Designing a minibinder against the GntR-family regulator YhcF

The target, the DNA-binding transcriptional regulator YhcF: MIITLSGSAPPADQIHDQIHGLVSTGRLAADERLPSVRQLAKDLGVAPGTVGRAYRALEIEGVLVSRIGSGTRVGPTASTTTRPVLEAARVLVETSIQSGTSLDEAVRILRATWPTPPGTEV

The starting binder, 65 residues long: PIFFLLDDADYFRAYEMGERQARRFLRENGIAESDVSKEEFDTLTDDYFRELVEYNERLQRELLQ

Co-folded model of the target and the binder:
């Protein structure tokens, strides 16, 4: 499992989002075991509380499950992110690489093309 | 104890209590900490930490209803 803390967002939010993404994309499979809170905290250079909060949020969402003596694992339904969204993301990545578009630019384009919710005009 | 689990410092305190409970469990069962692997001890700590967090979240919901 590879997590990189490189943005300006709070570390717990980055950990949460990246684990969610790894599960949603199938890079972490159902029932796959995650590192202990202490081990991941050591690997990332953050306090155990930071990892603990991220793991707890993912457990509430059903992405992770914990079993006594077996540690924290990917939940059995955690990879139910819709296949069309995953396939569209793969197309965007491939197209971006072919056109020389960076990850940061691809994210900016995606944010710019996302529909504005009703009631937040301008 | 009840924690308002608002930020990482609160979660760190819960984690420290989890470690204390893991060590207490080993001591009460006559198991030296050096006789368990790091992974086994960390898993036990995570179990106690999670139980404390879940307990506190339940109490907070009942108090703040």
């Amino acid at each position: 499992m590879i997590i990189t803390l490189s943005g300006s967002a709070p570390p717990a939010d980055q950990i949460h989002d990246q684990i969610h993404g790894l599960v949603s994309t199938g890079r972490l499979a159902a029932d796959e075991r995650l590192p202990s809170v202490r081990q991941l905290a050591k690997d990332l250079g953050v306090a155990p509380g930071t990892v603990g909060r991220a793991y707890r949020a993912l457990e509430i969402e059903g992405v992770l499950v914990s079993r006594i003596g077996s540690g924290t694992r990917v939940g059995p339904t955690a990879s139910t992110t819709t296949r069309p969204v995953l396939e569209a993301a793969r197309v965007l990545v491939e197209t971006s690489i072919q056109s020389g578009t960076s990850l940061d630019e691809a994210v900016r384009i995606l944010r710019a093309t996302w529909p504005t919710p009703p009631g937040t005009e301008v | 104890p009840i924690f308002f689990l608002l930020d990482d410092a609160d979660y760190f305190r819960a984690y420290e209590m989890g470690e204390r409970q893991a060590r207490r469990f080993l001591r009460e069962n006559g198991i030296a900490e050096s006789d368990v692997s790091k992974e086994e001890f960390d898993t036990l700590t995570d179990d106690y930490f999670r139980e404390l967090v879940e307990y506190n979240e339940r109490l907070q919901r009942e108090l703040l209803q």

The site on the target combines a patch of small and nonpolar residues (Val37, Pro48, Gly49, Gly52), several arginines (Arg33, Arg38, Arg53, Arg56) and a loop carrying Ile68 and Gly69. The binder meets it with two helices. All structures and outcomes here are a model's predictions, and none has been tested experimentally. Each mutant is made from the best design so far, called the incumbent, and is compared with it.

Mutant 1. Problem: What does F12M, in the binder's first helix, do? Solution: It is predicted to strengthen binding greatly, and the mutant becomes the incumbent. Phe12 rests against target Pro48, whereas Met12 reaches both Pro48 and Gly49. A flexible side chain probably follows this shallow surface better than a rigid ring does. The gain comes even though binder Tyr11 loses contact with target Arg56, and binder Tyr15 with target Arg38.

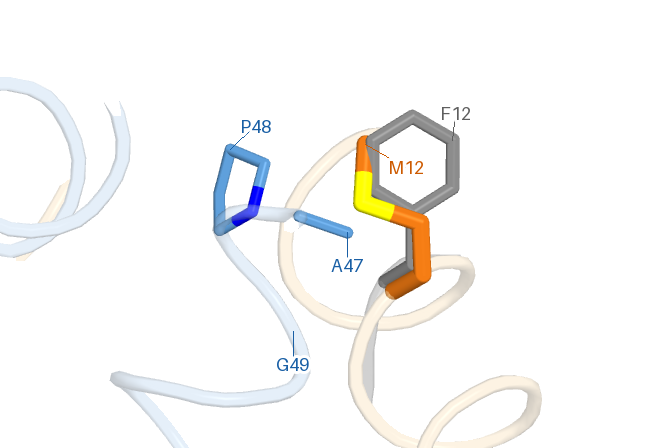
F12M beside target Ala47, Pro48 and Gly49, with the old side chain gray, the new one orange and the target's residues blue. In every panel, a dashed line is a polar contact in that particular model; the text goes by what most predictions agree on, which may be fewer bonds.

Mutant 2. Problem: How does E54D, in the second helix, fare? Solution: It ranks worse, and the incumbent stays. Glu54 lies against target Arg56 and forms a salt bridge with it, while sitting near the like charge of target Glu59. The shorter Asp54 keeps the bridge and avoids Glu59 but gives up the close packing. That packing seems to be worth more than relief from the repulsion.

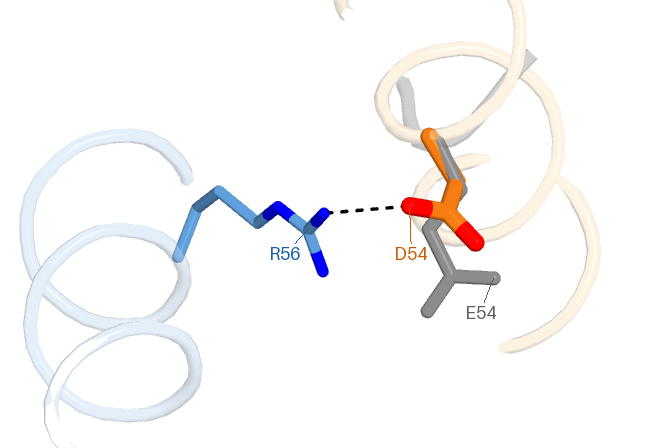
E54D next to target Arg56.

Mutant 3. Problem: What follows from D46Q, in the second helix? Solution: The mutant is far less likely to bind, by the model, and is dropped. Asp46 nestles against target Val37 and hydrogen-bonds to its backbone, a job well suited to a short carboxylate. With the longer, neutral glutamine, the binder cannot be placed reliably, so the new contacts are unknown. The backbone bond may be an anchor that needs aspartate's reach or charge.

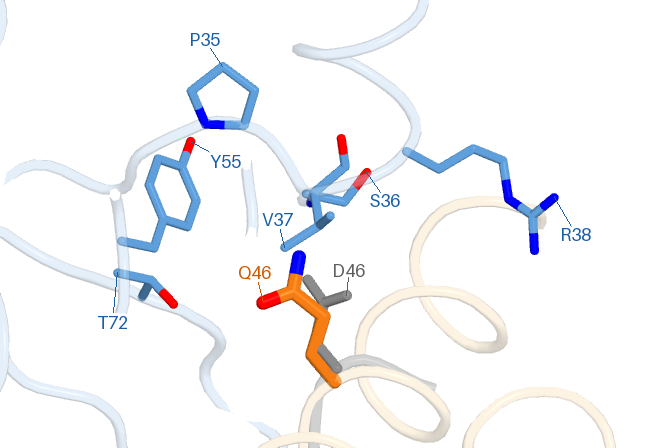
D46Q laid onto the earlier design's pose, among target residues including Ser36, Val37 and Arg38.

Mutant 4. Problem: How does D8T, in the first helix, affect the design? Solution: Binding is predicted to weaken, so Asp8 stays. The aspartate touches and hydrogen-bonds to target Thr50 and forms a salt bridge with target Arg53. Thr8 still touches Thr50 but no longer bonds to it, and offers Arg53 a hydrogen bond in place of a charge pair. A hydroxyl appears to be only a partial substitute for the carboxylate.

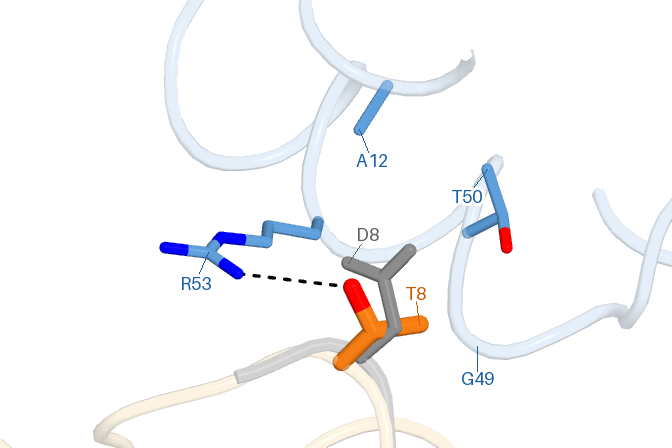
D8T with target Ala12, Gly49, Thr50 and Arg53.

Mutant 5. Problem: What happens with E39Q, in the second helix? Solution: It ranks far worse and is not kept. Glu39 forms a salt bridge with target Arg33, and with Gln39 the model finds no dependable arrangement of the complex. Because glutamine is nearly the same size as glutamate, the missing negative charge is the likeliest cause.

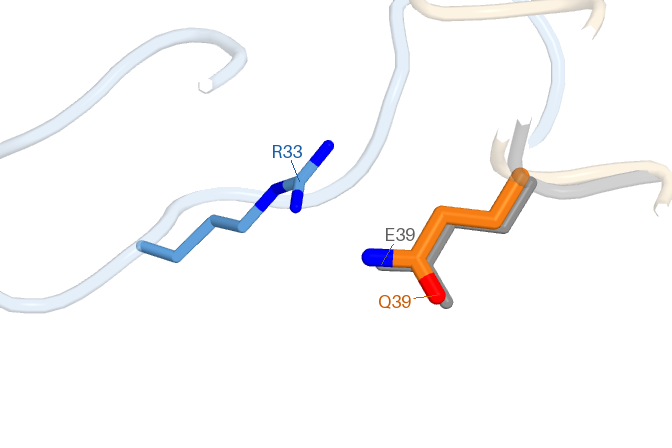
E39Q superimposed on the earlier design's pose, near target Arg33.

Mutant 6. Problem: What comes of F41Y+D46P, both in the second helix? Solution: The pair is predicted to weaken binding sharply, and the incumbent stands. Binder Phe41 only grazes target Arg38, while binder Asp46 bonds to the backbone of target Val37. The mutant's placement is too uncertain to give contacts. Proline cannot make that side-chain bond and tends to disrupt helices, which makes it the natural suspect, but its effect is not separated from the tyrosine's.

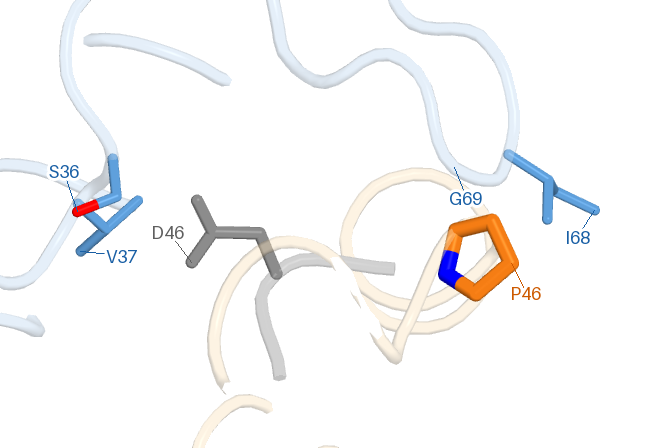
D46P laid onto the earlier design's pose, with target Ser36, Val37, Ile68 and Gly69.

Mutant 7. Problem: Where does E57D, further along the second helix, leave the design? Solution: It ranks about the same, and the incumbent keeps Glu57. Either acid forms a salt bridge with target Arg56, and in the mutant binder Tyr11 also regains contact with that arginine. With the charge preserved, side-chain length seems to matter less here than at position 54.

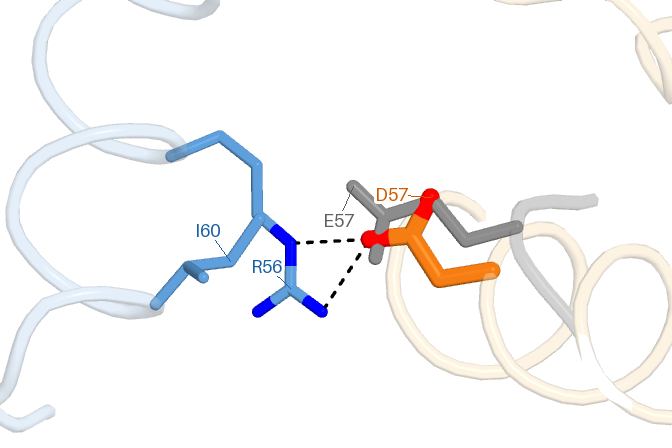
E57D beside target Arg56 and Ile60.

Mutant 8. Problem: What is the effect of A9P+L52I, one mutation in each helix? Solution: The mutant is more likely to bind, by the model, and becomes the incumbent, carrying both mutations forward with Met12. Neither position makes lasting contact with the target before or after, so the contacts do not explain the gain. Proline is often comfortable near the start of a helix, and an effect on the binder's own shape is possible, but neither mutation can be credited alone.

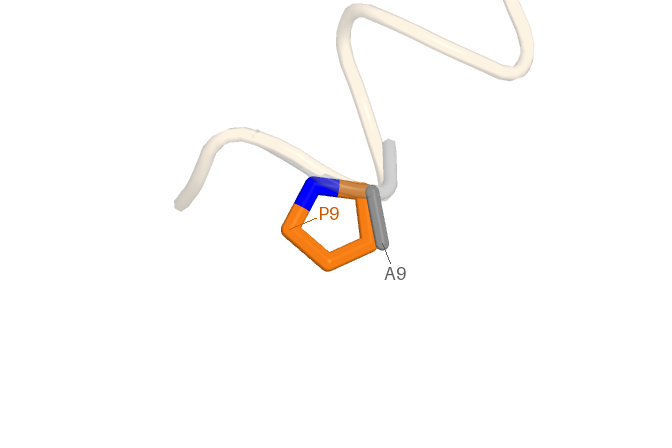
A9P, with no target residue close enough to be drawn.

Mutant 9. Problem: What does D7W, in the loop before the first helix, bring? Solution: Predicted binding weakens greatly, and the mutation is discarded. Asp7 brushes target Arg53, while Trp7 finds no consistent partner. Its neighbor Asp8 loses both its hydrogen bond and its packing with target Thr50, and binder Met12 trades target Gly49 for Ala47. Adding the bulky ring, or removing the charge, may unsettle the way the first helix sits.

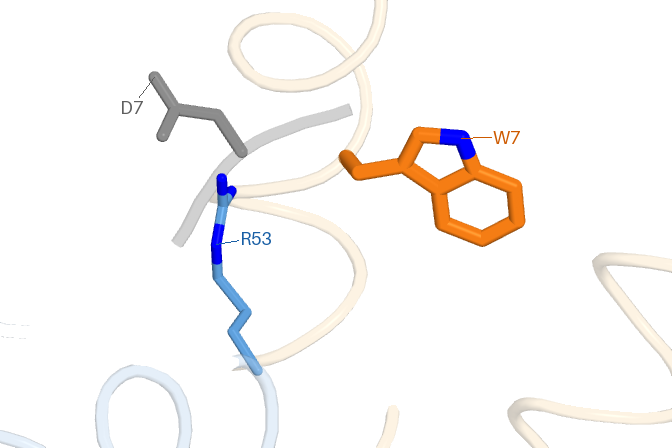
D7W near target Arg53.

Mutant 10. Problem: How does D7N+D47R, in that loop and the second helix, compare? Solution: It ranks far worse, so neither mutation is kept. Asn7 brushes target Arg53 just as Asp7 does. Arg47 preserves Asp47's contact with target Ile68 but loses its hydrogen bond to the backbone of target Gly69, and binder Thr43 also comes away from Gly69. A looser hold on this target loop is a plausible cause, though both mutations also make the binder less negative beside an arginine-rich site.

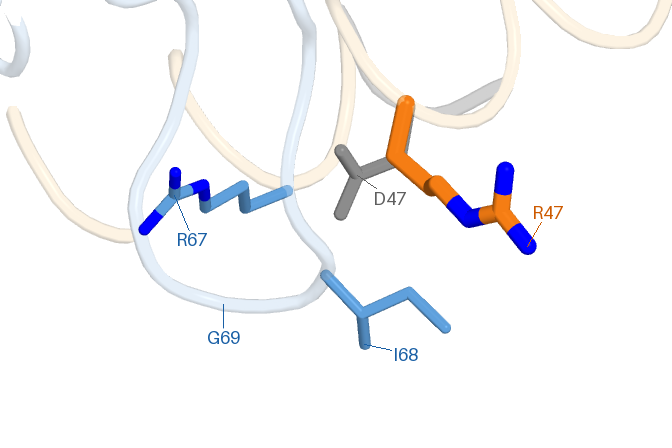
D47R alongside target Arg67, Ile68 and Gly69.

Mutant 11. Problem: What about D47L, by itself? Solution: By the model, this mutant is far less likely to bind, and Asp47 remains. Leu47 only skims target Ile68, and its side chain cannot hydrogen-bond to the backbone of target Gly69. Binder Thr43 again loses its contact with Gly69. Leucine and arginine share these Gly69 losses, which suggests that the loop calls for a hydrogen-bond acceptor here, despite the nonpolar isoleucine nearby.

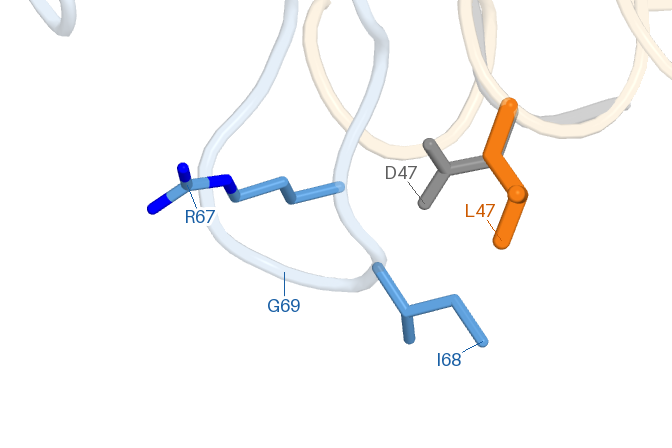
D47L with target Arg67, Ile68 and Gly69.

Mutant 12. Problem: What does M12F do in the present incumbent? Solution: It is predicted to weaken binding by a wide margin, and Met12 is retained. The restored phenylalanine touches target Pro48 but gives up methionine's contact with target Gly49. This mirrors the first mutant and shows that the modelled preference for methionine persists with Pro9 and Ile52 in the binder.

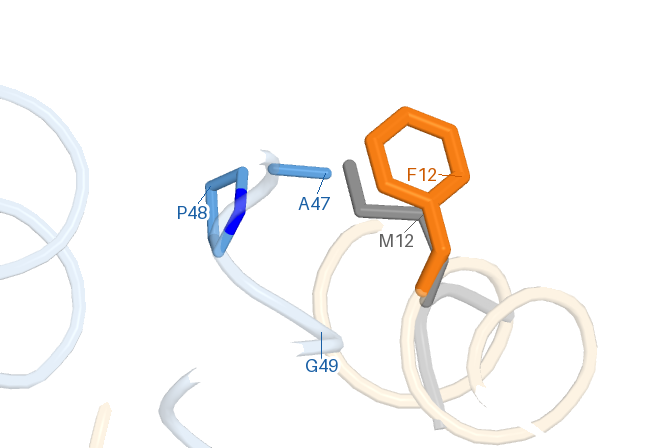
M12F beside target Ala47, Pro48 and Gly49.

Mutant 13. Problem: How does L6I+D46L, in the opening loop and the second helix, turn out? Solution: It ranks far worse and is set aside. Binder Leu6 has only a glancing contact with target Arg53, whereas binder Asp46 bonds to the backbone of target Val37. The mutant has no trustworthy docked position. Leucine resembles aspartate in shape but has no polar atoms in its side chain, so losing that bond would fit all three replacements at position 46, although L6I may contribute here.

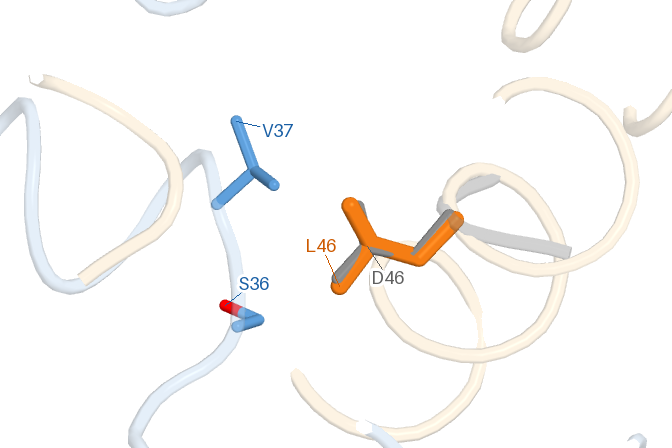
D46L superimposed on the earlier design's pose, by target Ser36 and Val37.

Mutant 14. Problem: What results from F41V, in the second helix? Solution: The design is less likely to bind, by the model, and Phe41 stays. The phenylalanine lightly touches target Arg38, and the smaller valine has no persistent contact with the target. So faint a contact hardly explains the result. The ring may support the binder's own fold, or valine, which branches close to the backbone, may suit the helix less well.

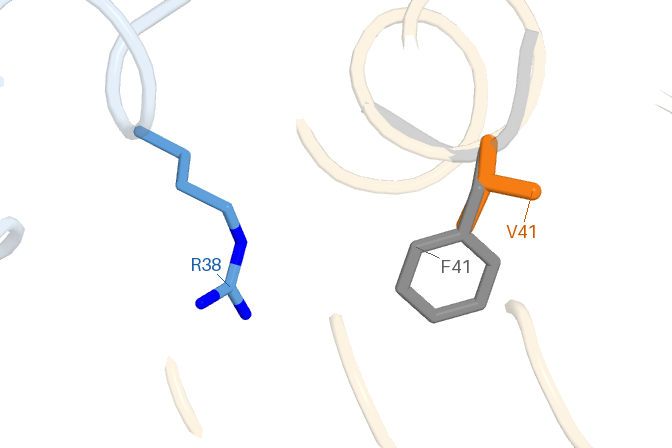
F41V near target Arg38.

Mutant 15. Problem: How does the design respond to D42G, in the second helix? Solution: Binding is predicted to weaken greatly, leaving the incumbent in place. Asp42 fits against target Ser36 and Arg38, hydrogen-bonding to the serine and forming a salt bridge with the arginine. Gly42 keeps only a faint touch on Ser36. Binder Lys38 also loses its hydrogen bond to target Gln39 and ends up near the like charge of target Lys42, while binder Asp8 loses its packing against target Thr50. The missing carboxylate and glycine's flexibility probably both play a part.

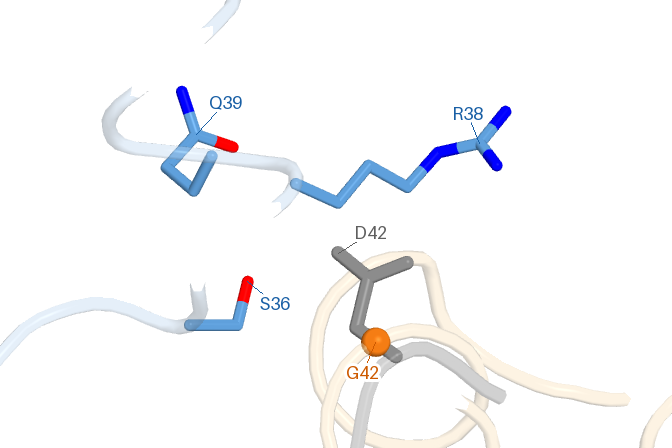
D42G with target Ser36, Arg38 and Gln39.

Mutant 16. Problem: What does F49Y+E57R, both in the second helix, do? Solution: The mutant ranks far worse and is rejected. In the incumbent, Phe49 lies against target Gly52 and Glu57 pairs with target Arg56. The model cannot settle on a placement for the mutant. Arg57 would be expected to repel Arg56, and tyrosine's hydroxyl may crowd the surface at Gly52, but the two effects cannot be told apart.

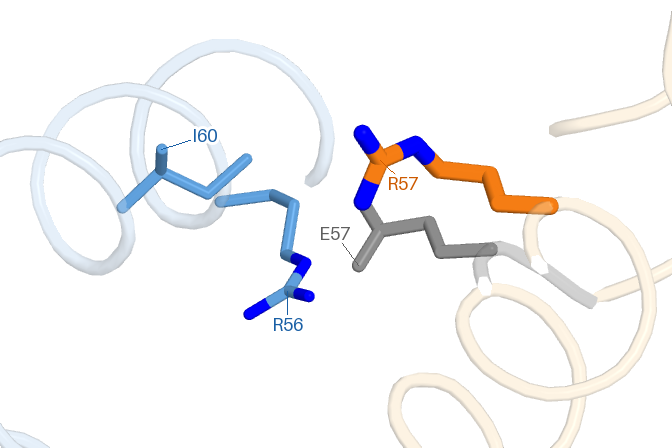
E57R beside target Arg56 and Ile60.

The best design overall is mutant 8, which carries A9P+F12M+L52I and ranks far better than the starting binder, with a confidently predicted interface.

Its sequence: PIFFLLDDPDYMRAYEMGERQARRFLRENGIAESDVSKEEFDTLTDDYFREIVEYNERLQRELLQ

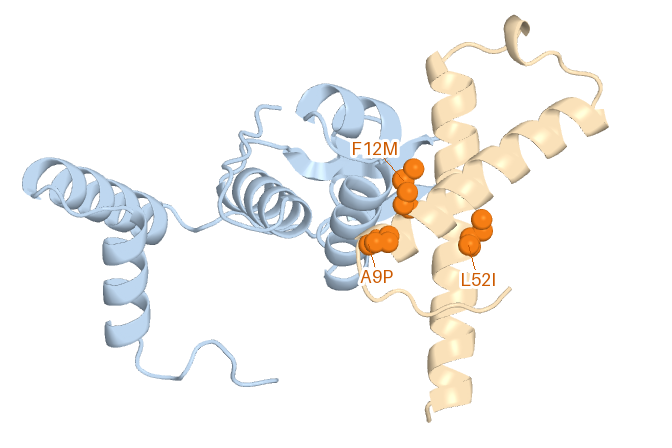
The whole final complex, with the target pale blue, the binder pale orange and the side chains that differ from the start as orange spheres.

What does this target want from a binder? The predictions favor short acidic side chains that hydrogen-bond to its surface. On the binder's second helix, Asp42 engages target Ser36 and Arg38, Asp46 the backbone of target Val37, and Asp47 the backbone of target Gly69. On the first helix, Asp8 links target Thr50 and Arg53. Further acids meet target Arg56, with glutamate preferred at binder position 54 and either acid serving at 57. Binder Glu39 is strongly favored over glutamine, although its salt bridge to target Arg33 is not among the final design's contacts.

Over the target's nonpolar patch, the predictions favor a flexible methionine at binder position 12, covering target Pro48 and Gly49. Binder Tyr11, Tyr15 and Phe49 pack around the patch as well, though none is tested alone. Away from the interface, binder Pro9 and Ile52 are favored as a pair.

The changes to avoid, by the model, are removing or reversing these negative charges, returning phenylalanine to position 12, and placing glycine or proline at the second helix's aspartates. Even lightly engaged binder positions deserve care, since tryptophan at 7 and valine at 41 are both predicted to weaken binding.